Changing a nanobody at the surface of a Nitrospira phosphatase

The nanobody in this study covered a surface made of a short strand near the target's N-terminus, several loops and part of a helix. The target was a Nitrospira protein containing a tyrosine-specific protein phosphatase domain, and the sequence used may be only one domain of it. Every structure and every judgment about binding here came from prediction, and none was measured.

Target sequence: MYQITERLFVGNIYETASPPAQIGALLLVAEEYDVELPAWLPTGKIPLKEFARVEARQLADAVAWIERHITDNRVMVCCRAGMSRSVSVVMAYLCCAEGWDYDSVLRLVKTRRPGAMPLPQLEETIQCLKRLRRNGGLLPAG

Starting nanobody sequence: QVQLQESGGGLVQAGGSLRLSCAASGSISSFDSMGWYRQAPGKQREFVAISIGDVPPYAGSVKGRFTISRDNAKNTVYLQMNSLEPEDTAVYYCNVRRGLAQYWGQGTQVTVSA

The two are predicted to dock like this:
């Protein structure tokens, strides 16, 4: 598990089944795992493909999930290795919900999670998501 | 308990510069992050800059004009504001975070005249 900010963490599939005690909410973003999530804390699933561009809708749903839980909890976002899908979701949250610029977020994440590899075209997808949030704060249906 | 003392606000002409300071005092000697937010009349409070990690994040509207820095020995965060525009007019708030706790300053007024 790697800490990115005070309340935001990235983890792997092992930590998904057995999260560290400080984690109060968990989001699994890897499509290839059909695993039971811990029953004693809030959990969610948003299935992202490995090594592929993420759809703006899926990314928006993941950011909204984090927004709902991070006020009261330390949130861990997990994928297979905690390097790409989880990192990309965390970066999208920081850019869209906190308003931080992409280049600084990328540097922060690479420093705090060595080996981080954001998904293809992530910056462009985040720019699309920012425009959607400015245009009324509602995301497209489905 | 944390107390935040902001200073450095005031009236300045467009194109001018100001430097804001926020000194933290009390029982907490270190913070995970220190940063600045602002609120213009009739608008929601918005992010400006945060000192976290090695490369500080900025809001897009101030990137390249504003520079955040921090002196950990003094528990003080600074905001150097250059090339000020009338749209930068707002109350500027200091924010500091440690763990799940966050603390806000009372704010300092920055007014940029045309």
């Amino acid at each position: 598990m790697y800490q990115i900010t005070e309340r935001l963490f990235v983890g792997n599939i092992y930590e998904t089944a057995s999260p560290p005690a400080q984690i109060g909410a968990l989001l699994l973003v890897a499509e290839e795992y059909d695993v039971e999530l811990p029953a004693w804390l809030p959990t969610g699933k948003i299935p992202l493909k490995e090594f592929a561009r993420v759809e703006a809708r899926q990314l928006a749903d993941a950011v909204a999930w984090i927004e709902r839980h991070i006020t009261d909890n330390r949130v861990m976002v997990c994928c297979r290795a905690g390097m790409s899908r989880s990192v990309s979701v965390v970066m999208a949250y920081l850019c869209c919900a906190e308003g931080w610029d992409y280049d600084s977020v990328l540097r922060l994440v690479k420093t705090r999670r060595p080996g981080a590899m954001p998904l293809p075209q992530l910056e462009e997808t985040i720019q699309c998501l920012k425009r959607l949030r400015r245009n009324g704060g509602l995301l497209p249906a489905g | 308990q944390v107390q935040l003392q902001e200073s450095g606000g005031g009236l300045v002409q467009a194109g001018g510069s100001l430097r804001l300071s926020c000194a933290a005092s009390g029982s907490i000697s270190s913070f995970d992050s220190m940063g600045w937010y602002r609120q213009a009349p009739g608008k929601q409070r918005e992010f400006v800059a945060i000192s976290i990690g090695d490369v500080p994040p900025y809001a897009g509207s101030v990137k390249g004009r504003f520079t955040i820095s921090r002196d950990n020995a003094k528990n003080t965060v600074y905001l150097q504001m250059n090339s000020l525009e009338p749209e930068d007019t707002a109350v500027y708030y200091c924010n500091v975070r440690r763990g799940l706790a966050q603390y806000w300053g009372q704010g300092t007024q920055v007014t940029v005249s045309a």

Residues are numbered sequentially along each chain, without an antibody numbering scheme. In the starting model, the nanobody's F47, I50, I52 and P57 gathered around target W100. Nanobody Y58 hydrogen-bonded to target D101, and nanobody K63 formed salt bridges with target D101 and D103. CDR1 lay against target E6, while L100 of CDR3 rested on target R7 and R74. Each mutant was compared with the template, meaning the best design up to that point. All changes were in the nanobody.

1. P57W, in CDR2, gave a large predicted loss. The proline had packed against target W100 and S104, but with tryptophan no reliable complex could be modelled. The bulky indole ring probably could not fit the space between those residues. The starting design remained the template.

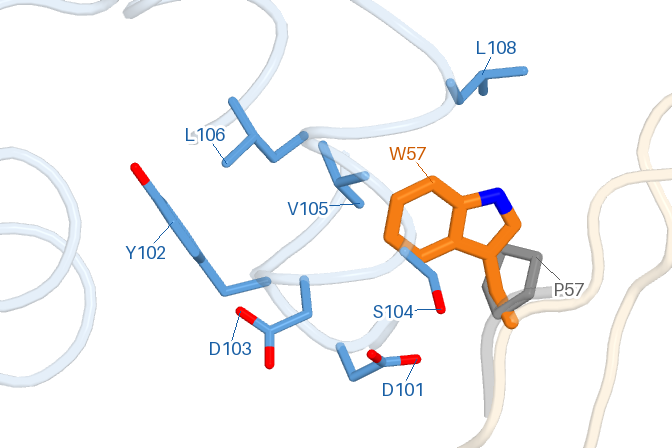
P57W overlaid on the template's pose near target D101, S104, V105 and L108, with the old side chain gray, the new one orange and target residues blue. In every panel, a dashed line is a polar contact in that particular model; only those that persist from model to model count as bonds in the text.

2. The mutant combining D32S in CDR1 with V55I and P57L in CDR2 underperformed in silico. Serine replaced an aspartate that sat close to the like charge of target E6, and it hydrogen-bonded to that glutamate. I55 lay on target L108 and T111 instead of R107, and L57 added a contact with target V105. However, the nanobody shifted. CDR1 gained contacts with target Q3, E6 and R112, while nanobody P56 and Y58 lost their backbone hydrogen bonds to target S104 and D101. Those losses may have outweighed the gains, and the template was kept.

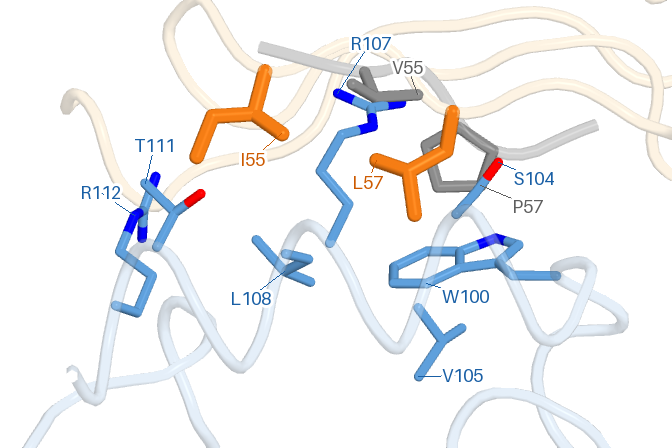
P57L and V55I beside target W100, S104, V105, R107, L108 and T111.

3. With D32S, P57A and the CDR3 change R97Y, the modelled interface deteriorated. S32 only grazed target E6, and A57 kept the contact with target W100 but not S104. Y97 lay against E6 as the arginine had, though without a positive charge to complement it. CDR2 gained contacts with target L108 and R112, but those with target R107 and R74 and the hydrogen bond to S104 were lost. The cost could not be assigned to any one change, and none was retained.

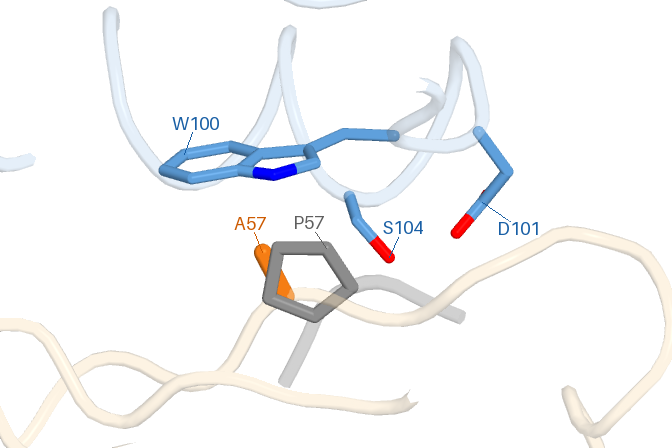
P57A with target W100, D101 and S104.

4. V55L, P57Q and the CDR3 change A101G together produced a predicted gain. L55 packed on L108 and T111 of the target helix, where valine had touched R107. Q57 kept the contacts with target W100 and S104, reached L108 and hydrogen-bonded to the backbone of S104 and V105. Nanobody I52 also gained packing on target L108 and a backbone hydrogen bond to R112. Position 101 of the nanobody made no steady contact before or after. Better coverage of the hydrophobic L108 plausibly offset some lost hydrogen bonding by nanobody P56 and Y58, and the approach of nanobody K63 to the like charge of target R107. This mutant, with all three changes, became the template.

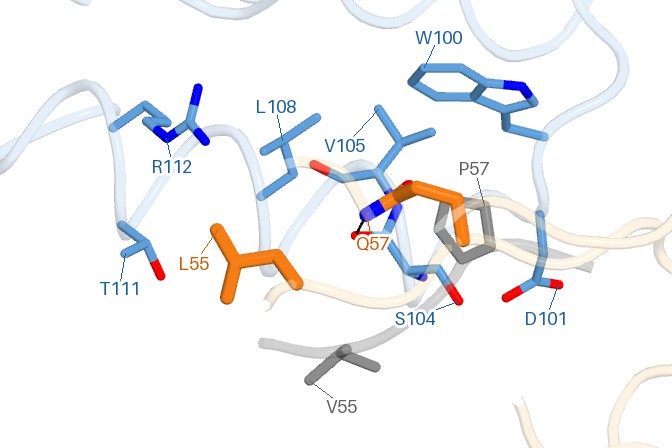
P57Q and V55L among target W100, S104, V105, L108, T111 and R112.

5. L55E was expected to reduce affinity sharply. The leucine had covered target L108 and T111, and the glutamate mutant found no dependable pose. Although target arginines were nearby, a carboxylate is costly to bury and was probably a poor partner for this nonpolar patch. Leucine stayed.

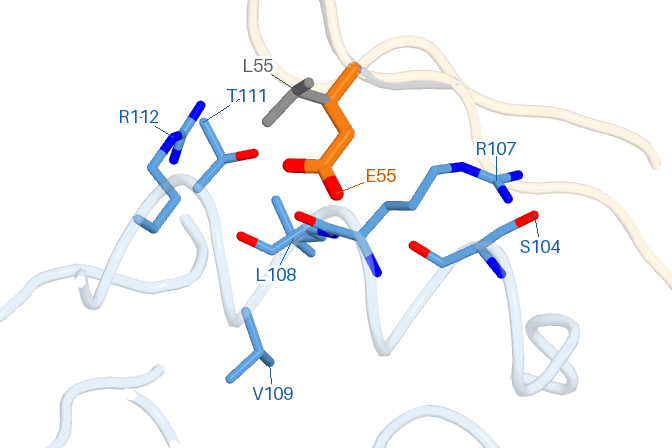
L55E superimposed on the template's pose beside target R107, L108, T111 and R112.

6. Q57H underperformed by a wide margin in silico. Glutamine had fitted among target W100, S104 and L108 while bonding to the helix backbone, whereas histidine gave no credible complex. Together with the tryptophan result, this suggested that the site could not accommodate a rigid aromatic ring. The template was unchanged.

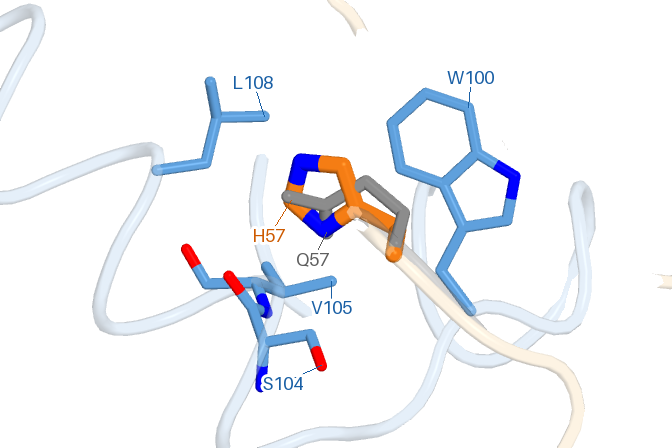
Q57H placed on the template's pose with target W100, S104, V105 and L108.

7. For I52R, in CDR2, the predicted loss was large. Isoleucine had packed on target W100 and L108, with its backbone bonded to R112, and no convincing pose remained after the change. Arginine would put a long, charged side chain into a hydrophobic site beside another arginine, which probably explained the result. The change was discarded.

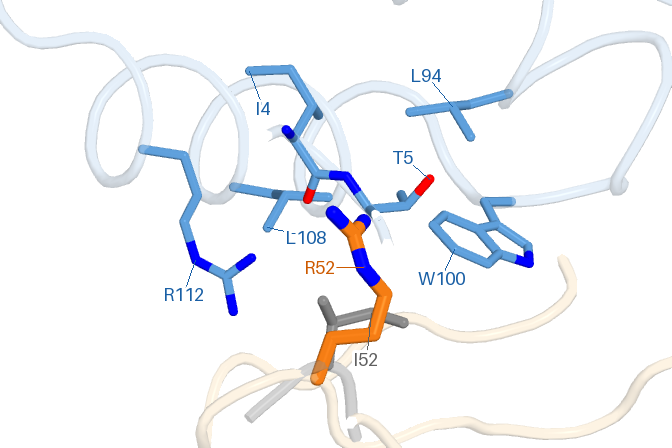
I52R laid over the template's pose near target I4, T5, W100, L108 and R112.

8. L100Q, in CDR3, was also expected to reduce affinity greatly. The leucine had rested on target R7 and R74 and made a backbone hydrogen bond to R7. The mutant could not be placed with confidence. Arginine has a nonpolar stem beneath its charged tip, and leucine presumably covered these stems better than a polar amide could. Leucine was retained.

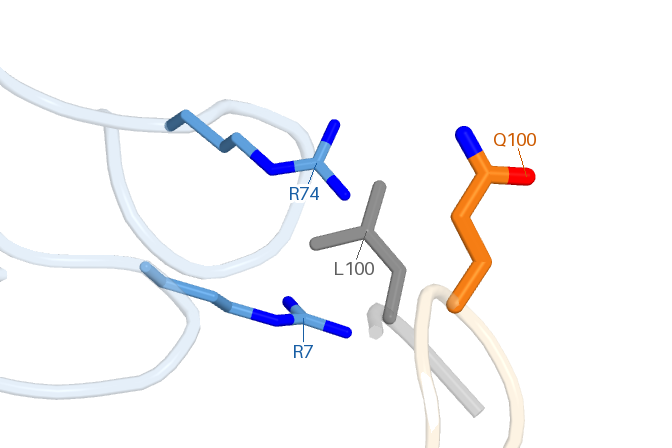
L100Q overlaid on the template's pose next to target R7 and R74.

9. D32P made the modelled interface deteriorate severely. It removed the like charge beside target E6, but proline scarcely touched that residue and the nanobody moved. Nanobody S33 lost its hydrogen bond to E6, nanobody R97 lost its packing there, and nanobody L100 left target R74. Proline restricts the backbone and lacks an amide hydrogen, so it may have distorted CDR1. The template stood.

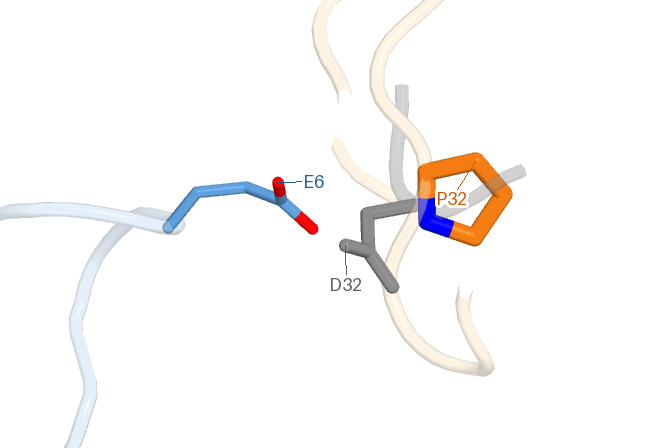
D32P beside target E6.

10. L55V, which restored the starting residue, brought a large predicted loss. The template's leucine lay on target L108 and T111, but the valine mutant had no reliable pose. Valine had been tolerated in the starting design, so the need for leucine's longer reach appeared to depend on the accompanying changes at nanobody positions 57 and 101. L55 was kept.

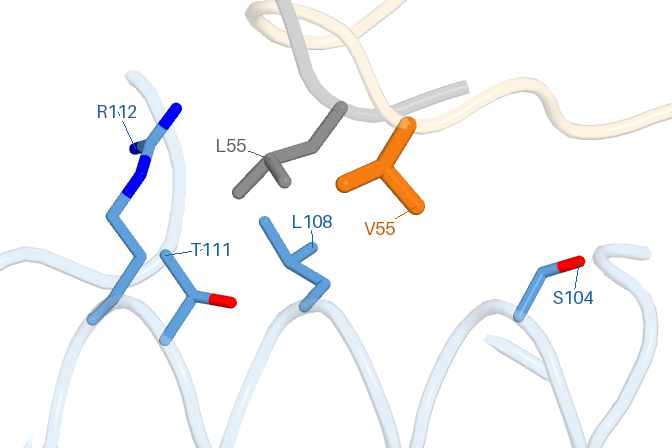
L55V with target S104, L108, T111 and R112.

11. The combination of I52P, R97K and L100V fell far below the template in silico. The original residues had contacted target W100, L108 and R112 (position 52), E6 (position 97), and R7 and R74 (position 100). No trustworthy complex was obtained. Proline could have bent CDR2, and the shorter lysine and valine could have fallen short of their partners, but these effects could not be separated. All three changes were dropped.

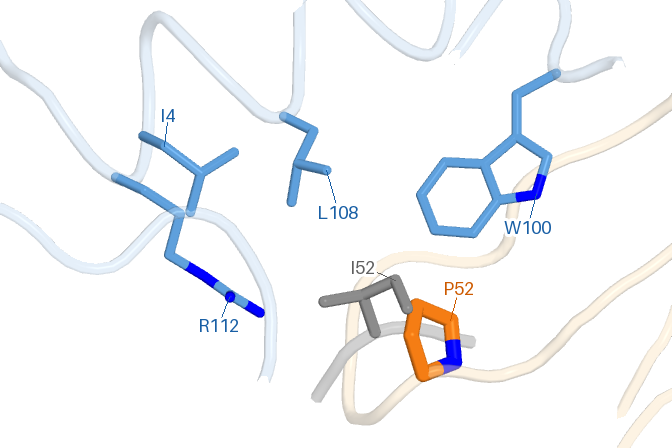
I52P superimposed on the template's pose near target I4, W100, L108 and R112.

12. I52V was expected to enhance affinity. Valine preserved the packing on target W100 and L108 and the backbone hydrogen bond to R112. Elsewhere, nanobody D32 no longer sat close to the like charge of target E6. A slightly smaller hydrophobic side chain may have let the nanobody settle more comfortably, although the unchanged local contacts did not themselves explain the gain. This mutant became the template.

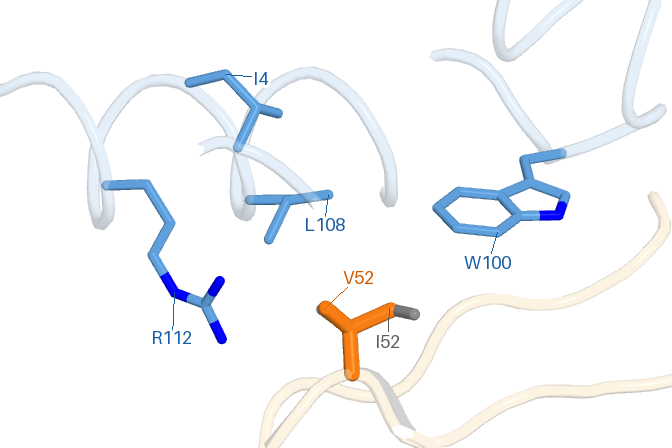
I52V among target I4, W100, L108 and R112.

13. The Q57A mutant outperformed the template in silico. Alanine touched only target W100, giving up glutamine's packing on S104 and L108 and its bonds to the helix backbone. CDR1, however, gained contacts as its D32 drew away from target E6. Nanobody S30 made a backbone hydrogen bond to target R112, and nanobody F31 packed on target Q3 and bonded backbone to backbone with E6. The small side chain probably allowed a better overall seating. Alanine had also appeared here in mutant 3, but in a different background and alongside other changes. Q57A was carried forward.

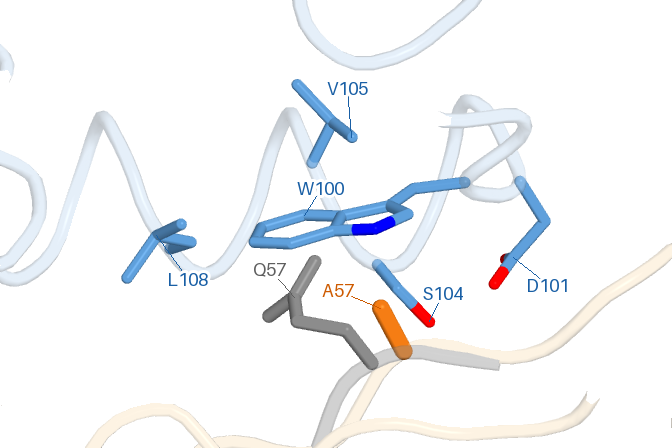
Q57A with target W100, D101, S104, V105 and L108.

14. F31N, in CDR1, left predicted affinity essentially unchanged. Asparagine still packed on target Q3, but lacked phenylalanine's contact with R112 and its backbone bond to E6. Those interactions therefore seemed dispensable, at least with asparagine in place. The template kept F31.

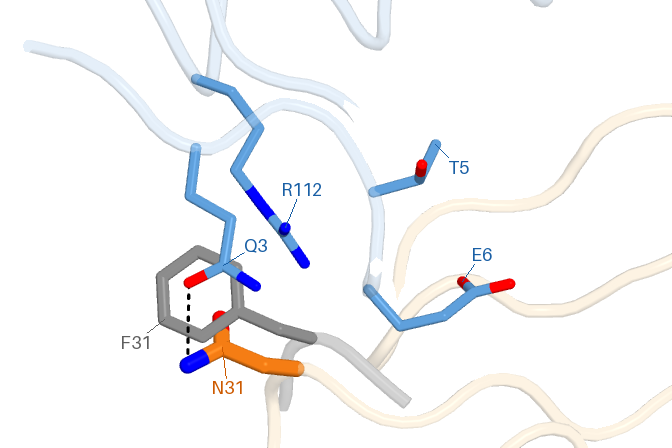
F31N near target Q3, T5, E6 and R112.

15. With L55G, the predicted loss was severe. Leucine by now packed on target L108, T111 and R112, and without its side chain no confident model emerged. Glycine would leave the helix surface uncovered and loosen CDR2, consistent with the earlier indications that this position needed nonpolar bulk. The change was not kept.

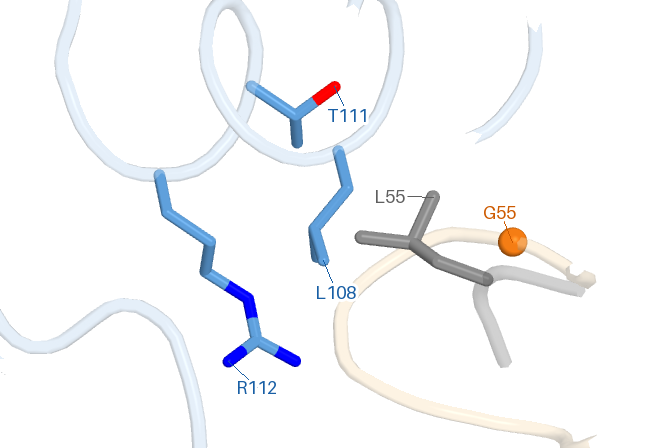
L55G placed on the template's pose beside target L108, T111 and R112.

16. S30T, D32Q and A57G together were expected to reduce affinity. T30 lost serine's backbone bond to target R112, Q32 was as marginal at target E6 as aspartate had been, and G57 only brushed target W100 and S104. Nanobody F31 and S33 lost their hydrogen bonds to E6, and nanobody Y58 lost some of its bonding to target D101. New contacts with target E98, S104 and E6 from other residues apparently did not compensate. No single change could be blamed, and the template was retained.

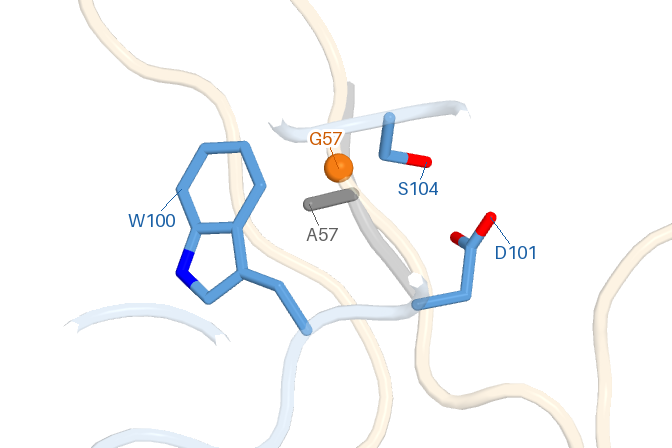
A57G with target W100, D101 and S104.

The best design was mutant 13, which differed from the start by I52V, V55L, P57A and A101G. It far outperformed the starting nanobody in silico, and its interface was predicted with confidence.

Final nanobody sequence: QVQLQESGGGLVQAGGSLRLSCAASGSISSFDSMGWYRQAPGKQREFVAISVGDLPAYAGSVKGRFTISRDNAKNTVYLQMNSLEPEDTAVYYCNVRRGLGQYWGQGTQVTVSA

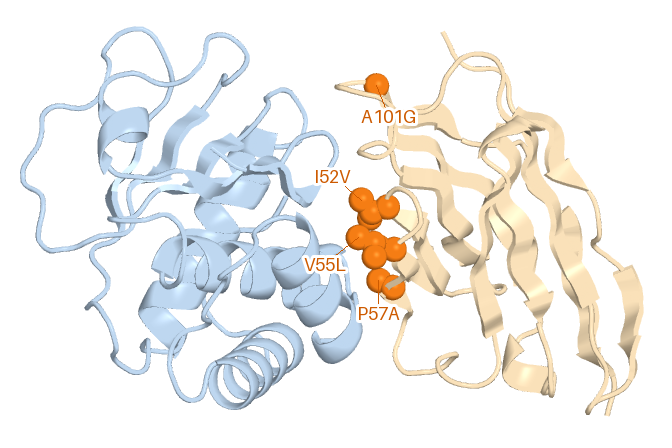
The whole final complex, with the target pale blue, the nanobody pale orange and the side chains that differ from the start as orange spheres.

For this target, the predictions favored a closely fitted hydrophobic surface over target W100 and L108, supplied by nanobody F47, I50, V52, L55 and A57. Position 52 did best with a compact branched side chain, position 55 with leucine, and position 57 with alanine, although glutamine was tolerated there. Leucine was also preferred at nanobody position 100, against target R7 and R74. Around this packing, the final model placed nanobody Y58 and K63 at target D101 and D103, nanobody S33 at target E6, and nanobody R97 at target E6 and E98, although these roles were not tested by single changes. Nanobody position 31 accepted either phenylalanine or asparagine. The predictions argued against arginine at nanobody position 52, an acidic or shortened side chain at 55, aromatic rings at 57, glutamine at 100 and proline at 32.